The target was a J domain-containing protein from Verrucomicrobiales.

Target sequence: MANGQDYFSVLGLERRVDLDLGNLQQSYDRRCREVHPDNGGAREDFEVVREAFFTLQSPARRLRHWLETSGIEGTNRGSVPALVADRFEEINSLLQDSETVAQRHRNAQSALVRSMAEAEGLTLQGRLADVREEVAEAAGKLVSRFGNFDRLGPARVAEEAGETVRALTFLEKWEEQLRTAWARAGCW

Starting minibinder sequence: SPFFSDEDLEALREIADRYGVPFEELIDYEGISKFFALFLLDQVKKYYPDEYPEYEKFLRKILRR

This is the structural model for those sequences.
């Protein structure tokens, strides 16, 4: 199903999943100026340009869009790589610990219990930062495949690219959740 | 005790039991430093389990335990 909007075309970019983010930003800034009401851009909605930018900025959403606009469907279905599956319990446990520590800090009735929560919060913040780095490294390895995906084309890489979409989707969601937990642990 | 809530006493008792330290050694301002050192071991065990054995050996030498 390769219908609907092609966000690469919306931004005037080649259909390449291995995308230079600087070029993406430059194309976005140019398109925003072209569609601004002050410049007579009534035909193309500013919201469409914005959606194209945020979609292509995310490696997972960019790869999914690249596949879907090439007629490749079902990227949401199938297995996830072991590197993602093996981390589910650990990451979910850390996110739960972050909530628990924050609740203990909020609800503490004594200086001792509040100090315990603060001390655990600092230790947890360090662990969250380490796991964030591991998540970023895993995502980088997957993104490093994008050059080969462009070279071989979507039909030849459909299965591997689909698995990569699923893995990157989890990693990007985890990065957002871990970043939020990290920032909360630092807020005392 | 007016200085320790029930919540405090529970936390102190749990640490004392876990590490085999007499409860009375933890219930004073000198004991509070010892309590937090042992609480640090709990955090290391939870978040950095690979580092825990070395931290426990070092800390127990410092606390003479």
């Amino acid at each position: 199903m390769a219908n609907g909007q092609d966000y690469f075309s919306v931004l005037g970019l080649e259909r390449r999943v291995d995308l230079d983010l600087g070029n993406l930003q430059q194309s976005y800034d140019r398109r925003c100026r072209e569609v601004h009401p002050d410049n007579g851009g009534a035909r193309e909605d500013f919201e469409v340009v914005r959606e194209a930018f945020f979609t292509l900025q995310s490696p997972a959403r960019r790869l999914r869009h690249w596949l879907e606009t090439s007629g490749i469907e079902g990227t949401n279905r199938g297995s996830v790589p072991a590197l993602v599956a093996d981390r589910f319990e650990e990451i979910n446990s850390l996110l739960q610990d972050s909530e628990t520590v924050a609740q203990r800090h909020r609800n503490a009735q004594s200086a001792l219990v509040r100090s315990m929560a603060e001390a655990e919060g600092l230790t947890l913040q360090g662990r969250l930062a380490d796991v964030r780095e591991e998540v970023a490294e895993a995502a980088g390895k997957l993104v490093s495949r994008f050059g080969n995906f462009d070279r071989l084309g979507p039909a030849r890489v459909a299965e591997e690219a689909g698995e990569t979409v699923r893995a990157l989707t989890f990693l990007e969601k985890w990065e957002e959740q871990l970043r939020t937990a990290w920032a909360r642990a630092g807020c005392w | 005790s007016p200085f320790f809530s029930d919540e405090d006493l529970e936390a102190l008792r749990e640490i004392a039991d876990r590490y085999g330290v007499p409860f009375e050694e933890l219930i004073d301002y000198e004991g509070i430093s010892k309590f937090f050192a042992l609480f640090l071991l709990d955090q290391v065990k939870k978040y950095y389990p690979d580092e825990y054995p070395e931290y426990e050996k070092f800390l127990r030498k410092i606390l003479r335990r």

All structures and outcomes described here were computed, and none was measured in the laboratory.

The first candidate carried the binder swaps Glu7Tyr and Tyr47Ser, and by the model it was far less likely to bind than the starting design, which served as the reference. Glu7, in helix 1, had rested against target Val113. Tyr47, in helix 3, had lain among target Leu94, Asp97, Glu120, Thr123, Leu124 and Arg127, with a hydrogen bond to Glu120. The candidate could not be placed reliably on the target. Serine probably left much of the ring's space empty, although the effects of the two swaps could not be separated.

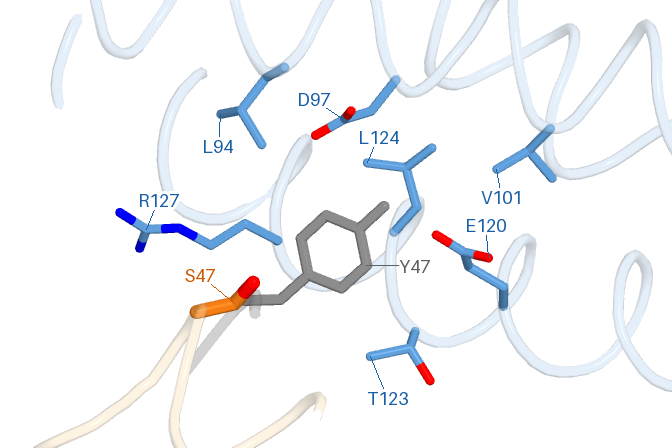
Tyr47Ser overlaid on the reference pose, with the old side chain in gray, the new one in orange, and target residues including Leu94, Asp97, Glu120 and Arg127 in blue. Dashes in these pictures mark polar contacts in a single prediction; a bond that most other predictions lack is treated as absent in the text.

Ser5Arg together with Phe39Met sent computed binding sharply down. The binder's Ser5, in a loop, had only grazed target Ser110, while its Phe39, in helix 3, had leaned on target Met116. No dependable arrangement of the complex emerged. A flexible methionine may have been a poor substitute for a flat ring, but the added arginine could also have contributed.

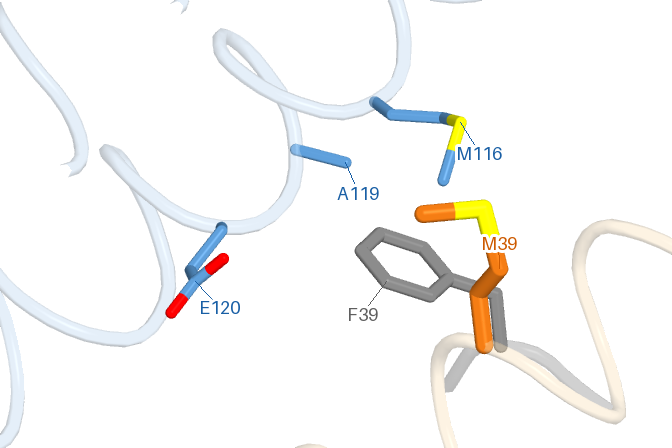
Phe39Met overlaid on the reference pose, beside target Met116, Ala119 and Glu120.

With Phe35Met and Phe39Tyr, the binder was much less likely to bind, by the model. Both helix 3 phenylalanines had touched target Met116, and Phe35 had also reached target Leu112. The new contacts were uncertain. Removing one ring and adding a polar hydroxyl to the other plausibly spoiled the fit to this greasy patch.

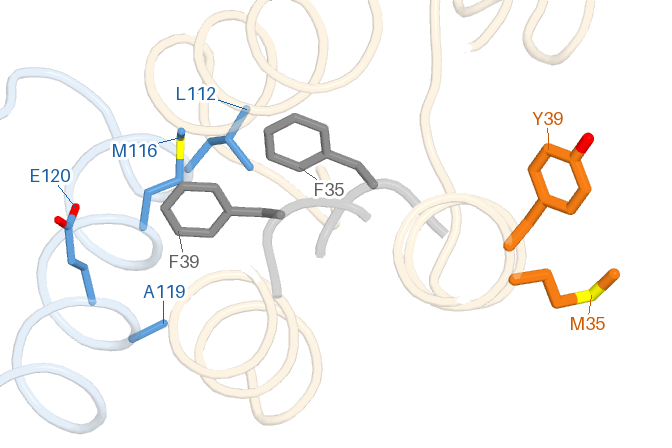
Phe35Met and Phe39Tyr superimposed on the reference pose, with target Leu112, Met116, Ala119 and Glu120.

The next candidate combined Glu7Arg and Leu12Ala in helix 1, and computed binding fell steeply. In the reference, Glu7 had met target Val113 and Leu12 had met target Leu112, whereas the candidate had no well-defined position. One swap reversed a charge and the other removed most of a hydrophobic side chain, so either could have been responsible.

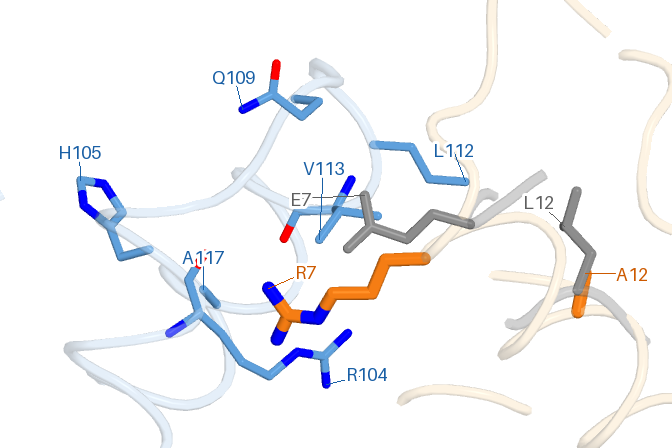
Glu7Arg and Leu12Ala overlaid on the reference pose, near target residues including Arg104, Gln109, Leu112 and Val113.

Asp8Ile, made alone, left the binder far less likely to bind in the model. This helix 1 aspartate had formed a hydrogen bond with target Ser110 while lying against target Leu112. With isoleucine there, no trustworthy complex was predicted. An isoleucine side chain offers nonpolar surface but cannot accept a hydrogen bond, which suggested that the polar link mattered here.

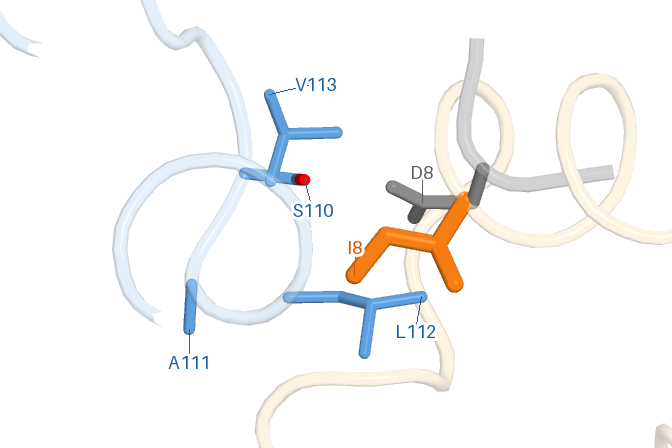
Asp8Ile laid onto the reference pose, next to target Ser110, Ala111, Leu112 and Val113.

Computed binding dropped a long way with Glu7Asn and Gln43Tyr. Gln43, in the binder's helix 3, had nestled against target Glu120 and Thr123, hydrogen bonding to Thr123 and to the backbone of Glu120. Binder Glu7 had touched target Val113. The model could not settle where this candidate sat, and both the bulk of the tyrosine and the lost charge at position 7 were possible causes.

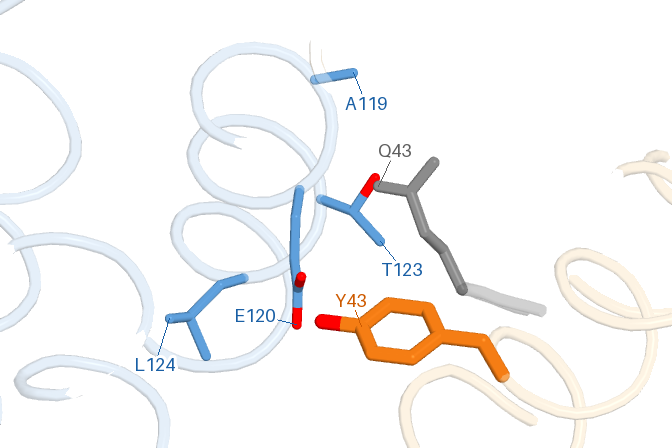
Gln43Tyr overlaid on the reference pose, with target Ala119, Glu120, Thr123 and Leu124.

Gln43Phe on its own also made binding much less likely, by the model. The swap removed the amide that had bonded to target Glu120 and Thr123, and no replacement contacts could be assigned with confidence. A large, rigid ring may have been hard to accommodate against this part of the target helix.

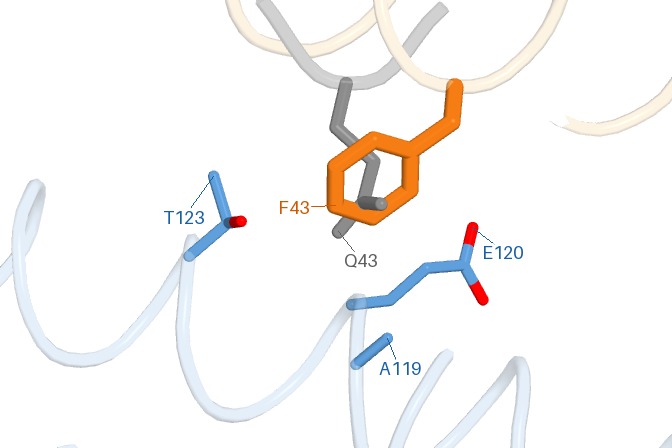
Gln43Phe beside target Ala119, Glu120 and Thr123.

Phe36Trp, in helix 3, raised computed binding. Tryptophan touched the same target residues as phenylalanine had, namely Leu112, Ser115 and Met116, and its larger ring may have covered them more fully. Elsewhere, binder Glu7 gained hydrogen bonds to the backbone of target Gln109 and Ser110, so some of the benefit may have come from a subtle change in how the binder sat. The swap was kept, and this candidate became the reference.

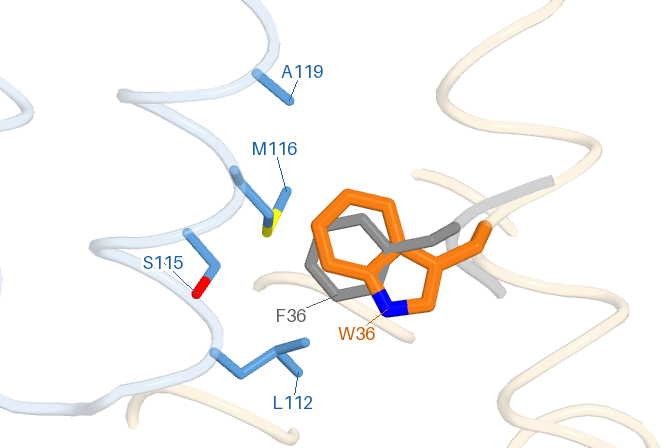
Phe36Trp with target Leu112, Ser115, Met116 and Ala119.

Adding Asp8Phe and Gln43Thr to the new reference drove computed binding far down. Binder Asp8 had still bonded to target Ser110 and touched Leu112, while binder Gln43 had lain against target Glu120 and Thr123, now without its earlier hydrogen bonds. The candidate's placement was unreliable. The result agreed with a need for the aspartate's hydrogen bond, although the shorter, branched threonine may have shared the blame.

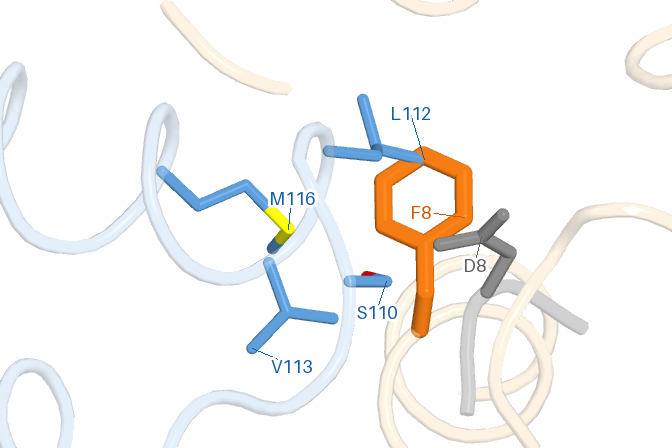
Asp8Phe superimposed on the reference pose, near target Ser110, Leu112, Val113 and Met116.

A candidate with Ala11Met was far less likely to bind, according to the model. The small helix 1 alanine had sat directly against target Met116, and no clear binding position was found once it was replaced. Because the binder's aromatic rings also gathered around that target methionine, there was probably little room for a long side chain.

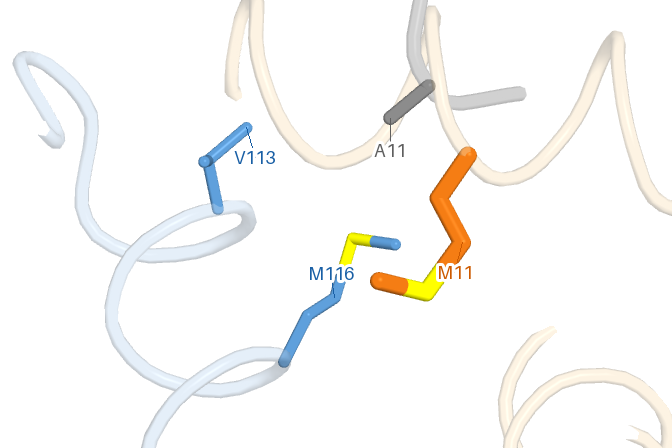
Ala11Met overlaid on the reference pose, beside target Val113 and Met116.

Gln43Asp brought a large fall in computed binding. The neutral glutamine had lain alongside target Glu120 and Thr123, but the contacts of the aspartate could not be established. A negative charge close to the target's glutamate would be expected to repel it, and a carboxylate is also costly to shield from water.

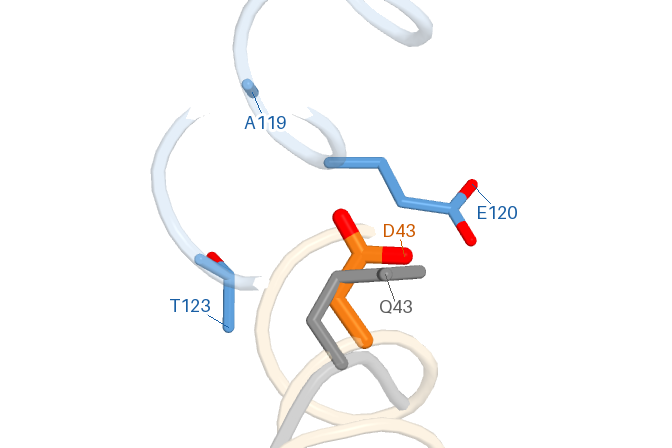
Gln43Asp laid onto the reference pose, with target Ala119, Glu120 and Thr123.

By the model, Ala11Ser with Phe39Tyr made the binder much less likely to bind. Both original residues had contacted target Met116, and the candidate yielded no convincing complex. Each swap added a hydroxyl near that nonpolar side chain, where it may have lacked a hydrogen-bonding partner. As before, Phe39Tyr came with another swap, so its own cost remained unknown.

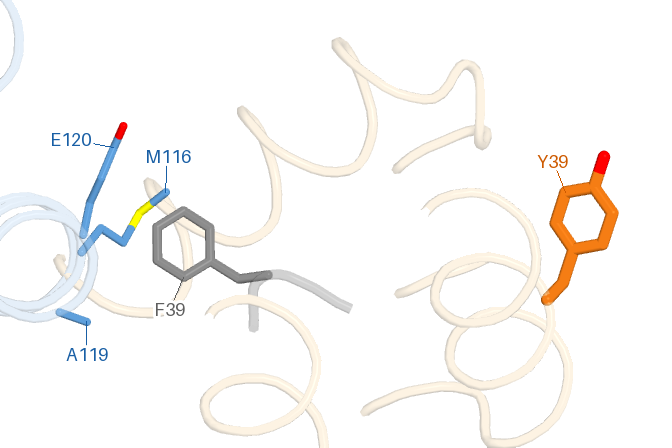
Phe39Tyr overlaid on the reference pose, next to target Met116, Ala119 and Glu120.

When Tyr48Arg was made in the loop after helix 3, computed binding went down sharply. Tyrosine had rested on target Thr123 and Arg127 and hydrogen bonded to the backbone of Arg127. The new arginine kept only the contact with Thr123. The binder also shifted, and its Tyr47 lost a backbone hydrogen bond to target Arg127. The ring at position 48 therefore seemed to steady its neighbor as well as making contacts of its own.

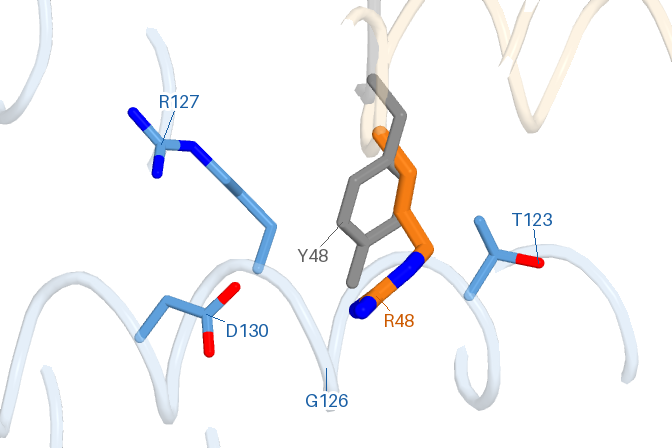
Tyr48Arg with target Thr123, Gly126, Arg127 and Asp130.

The candidate carrying Leu12Ile and Gln43Leu was far more likely to bind, by the model. In the Trp36 reference, binder Leu12 had made no consistent contact with the target, whereas isoleucine reached target Leu112. Leucine at position 43 retained the contacts with target Glu120 and Thr123 and added Ala119, which binder Trp36 now touched too.

Leucine plausibly suited the methyl groups of the target's alanine and threonine and the hydrocarbon part of its glutamate, with neither the bulk of a ring nor the charge of aspartate. Neither swap was tested alone, however, so the credit belonged to the pair. Both were carried forward with Phe36Trp as the new reference.

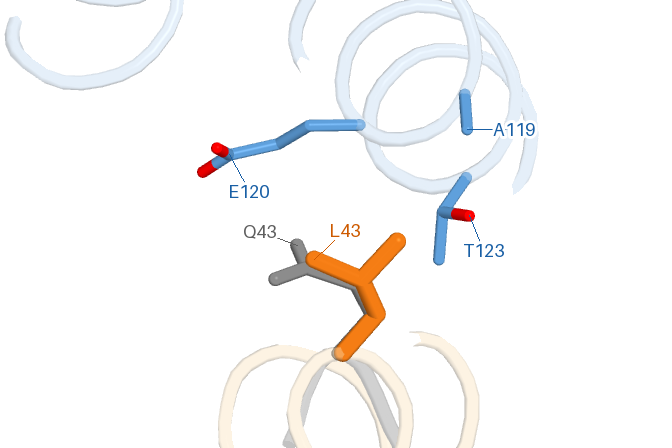
Gln43Leu beside target Ala119, Glu120 and Thr123.

Ile12Phe and Leu43Asp changed the same positions again, and computed binding fell heavily. Ile12 had touched target Leu112, and Leu43 had covered target Ala119, Glu120 and Thr123. Their replacements could not be located with any certainty. Aspartate near the target's glutamate was again a likely liability, and the phenylalanine may have added crowding.

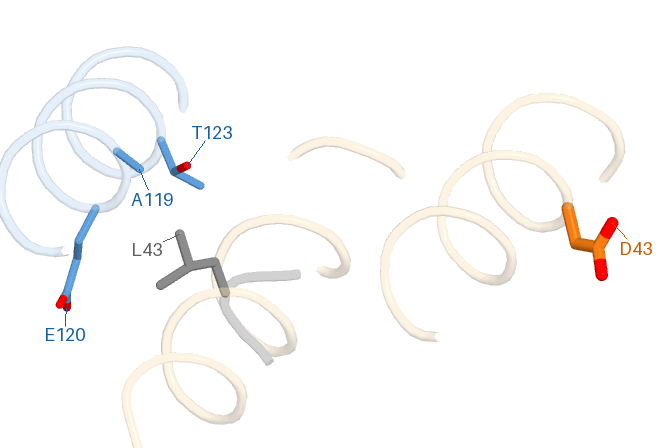
Leu43Asp superimposed on the reference pose, with target Ala119, Glu120 and Thr123.

Tyr29Pro paired with Tyr48Arg left the binder less likely to bind, by the model. Position 29, in helix 3, had no lasting target contact with either side chain, though proline can alter a helix. Binder Tyr48 had lain against target Thr123 and Arg127 and bonded to the backbone of Gly126 and Arg127, while arginine merely brushed Thr123. Contacts also disappeared between binder Phe4 and target Leu112, binder Trp36 and target Ala119, and the ring-bearing binder Tyr47 no longer packed against target Arg127. The contacts did not explain why the drop was milder than with Tyr48Arg alone on the earlier reference.

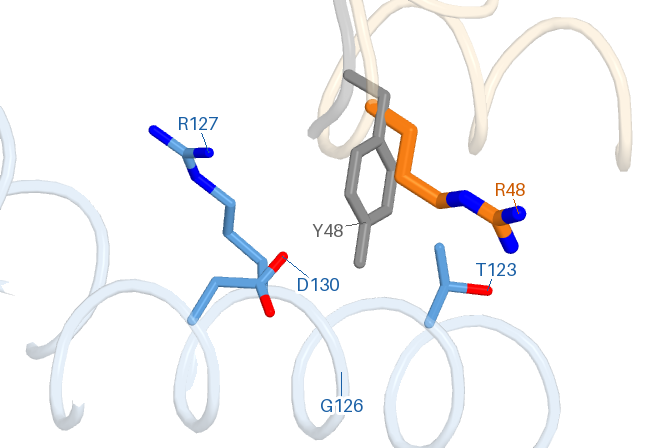
Tyr48Arg near target Thr123, Gly126, Arg127 and Asp130.

With Glu7Leu, computed binding went far down. The helix 1 glutamate had hydrogen bonded to the backbone of target Gln109 and Ser110 and had touched Gln109 and Val113. Leucine only rested against Gln109. A carboxylate can accept hydrogen bonds from a loop's exposed backbone, which a hydrocarbon side chain cannot do, and that difference probably accounted for the loss.

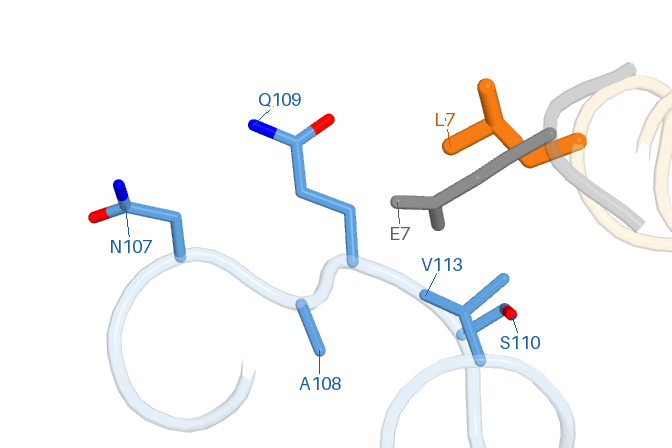
Glu7Leu with target Asn107, Ala108, Gln109, Ser110 and Val113.

The best design overall carried Leu12Ile, Phe36Trp and Gln43Leu. By the model it was far more likely to bind than the starting design, and its interface was predicted with confidence.

Final sequence: SPFFSDEDLEAIREIADRYGVPFEELIDYEGISKFWALFLLDLVKKYYPDEYPEYEKFLRKILRR

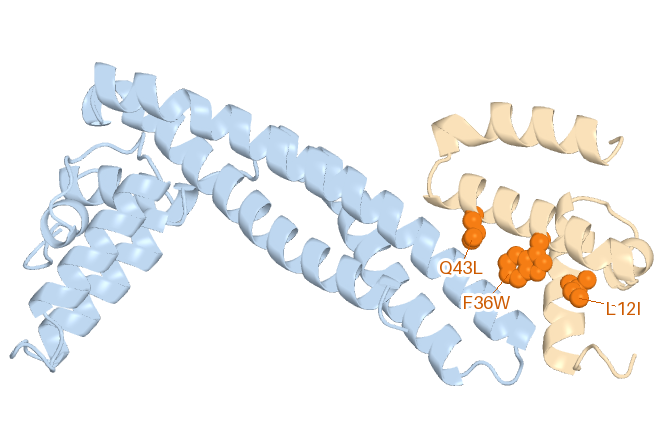
The whole final complex, with the target in pale blue, the binder in pale orange, and the side chains that differ from the start as orange spheres.

Taken together, the predictions favored a binder that wrapped target Leu112 and Met116 in closely fitting nonpolar side chains. Binder Phe4, Ile12 and Ile32 met the leucine, binder Ala11, Phe35 and Phe39 met the methionine, and the large ring of Trp36 spanned both. Position 11 did better small. At position 43, a medium-sized aliphatic side chain facing target Ala119, Glu120 and Thr123 was favored, at least in company with Ile12.

Hydrogen bonds flanked this hydrophobic center. At one end, the predictions favored the binder's acidic Glu7 and Asp8 against the target loop at Gln109 and Ser110. At the other, they favored binder tyrosines at positions 47 and 48, combining ring packing with hydrogen bonding along the target helix from Glu120 to Arg127, although Tyr47 was never changed alone. Binder Lys46 formed salt bridges with target Asp97 and Glu120 while lying near the like-charged target Arg104, and its contribution went untested.

The clearest things to avoid, by the model, were nonpolar replacements for the acids at binder positions 7 and 8, a long side chain at 11, an aromatic ring or a negative charge at 43, and arginine at 48. Replacing the binder's Phe35 or Phe39 also looked unfavorable, though that evidence came only from paired swaps.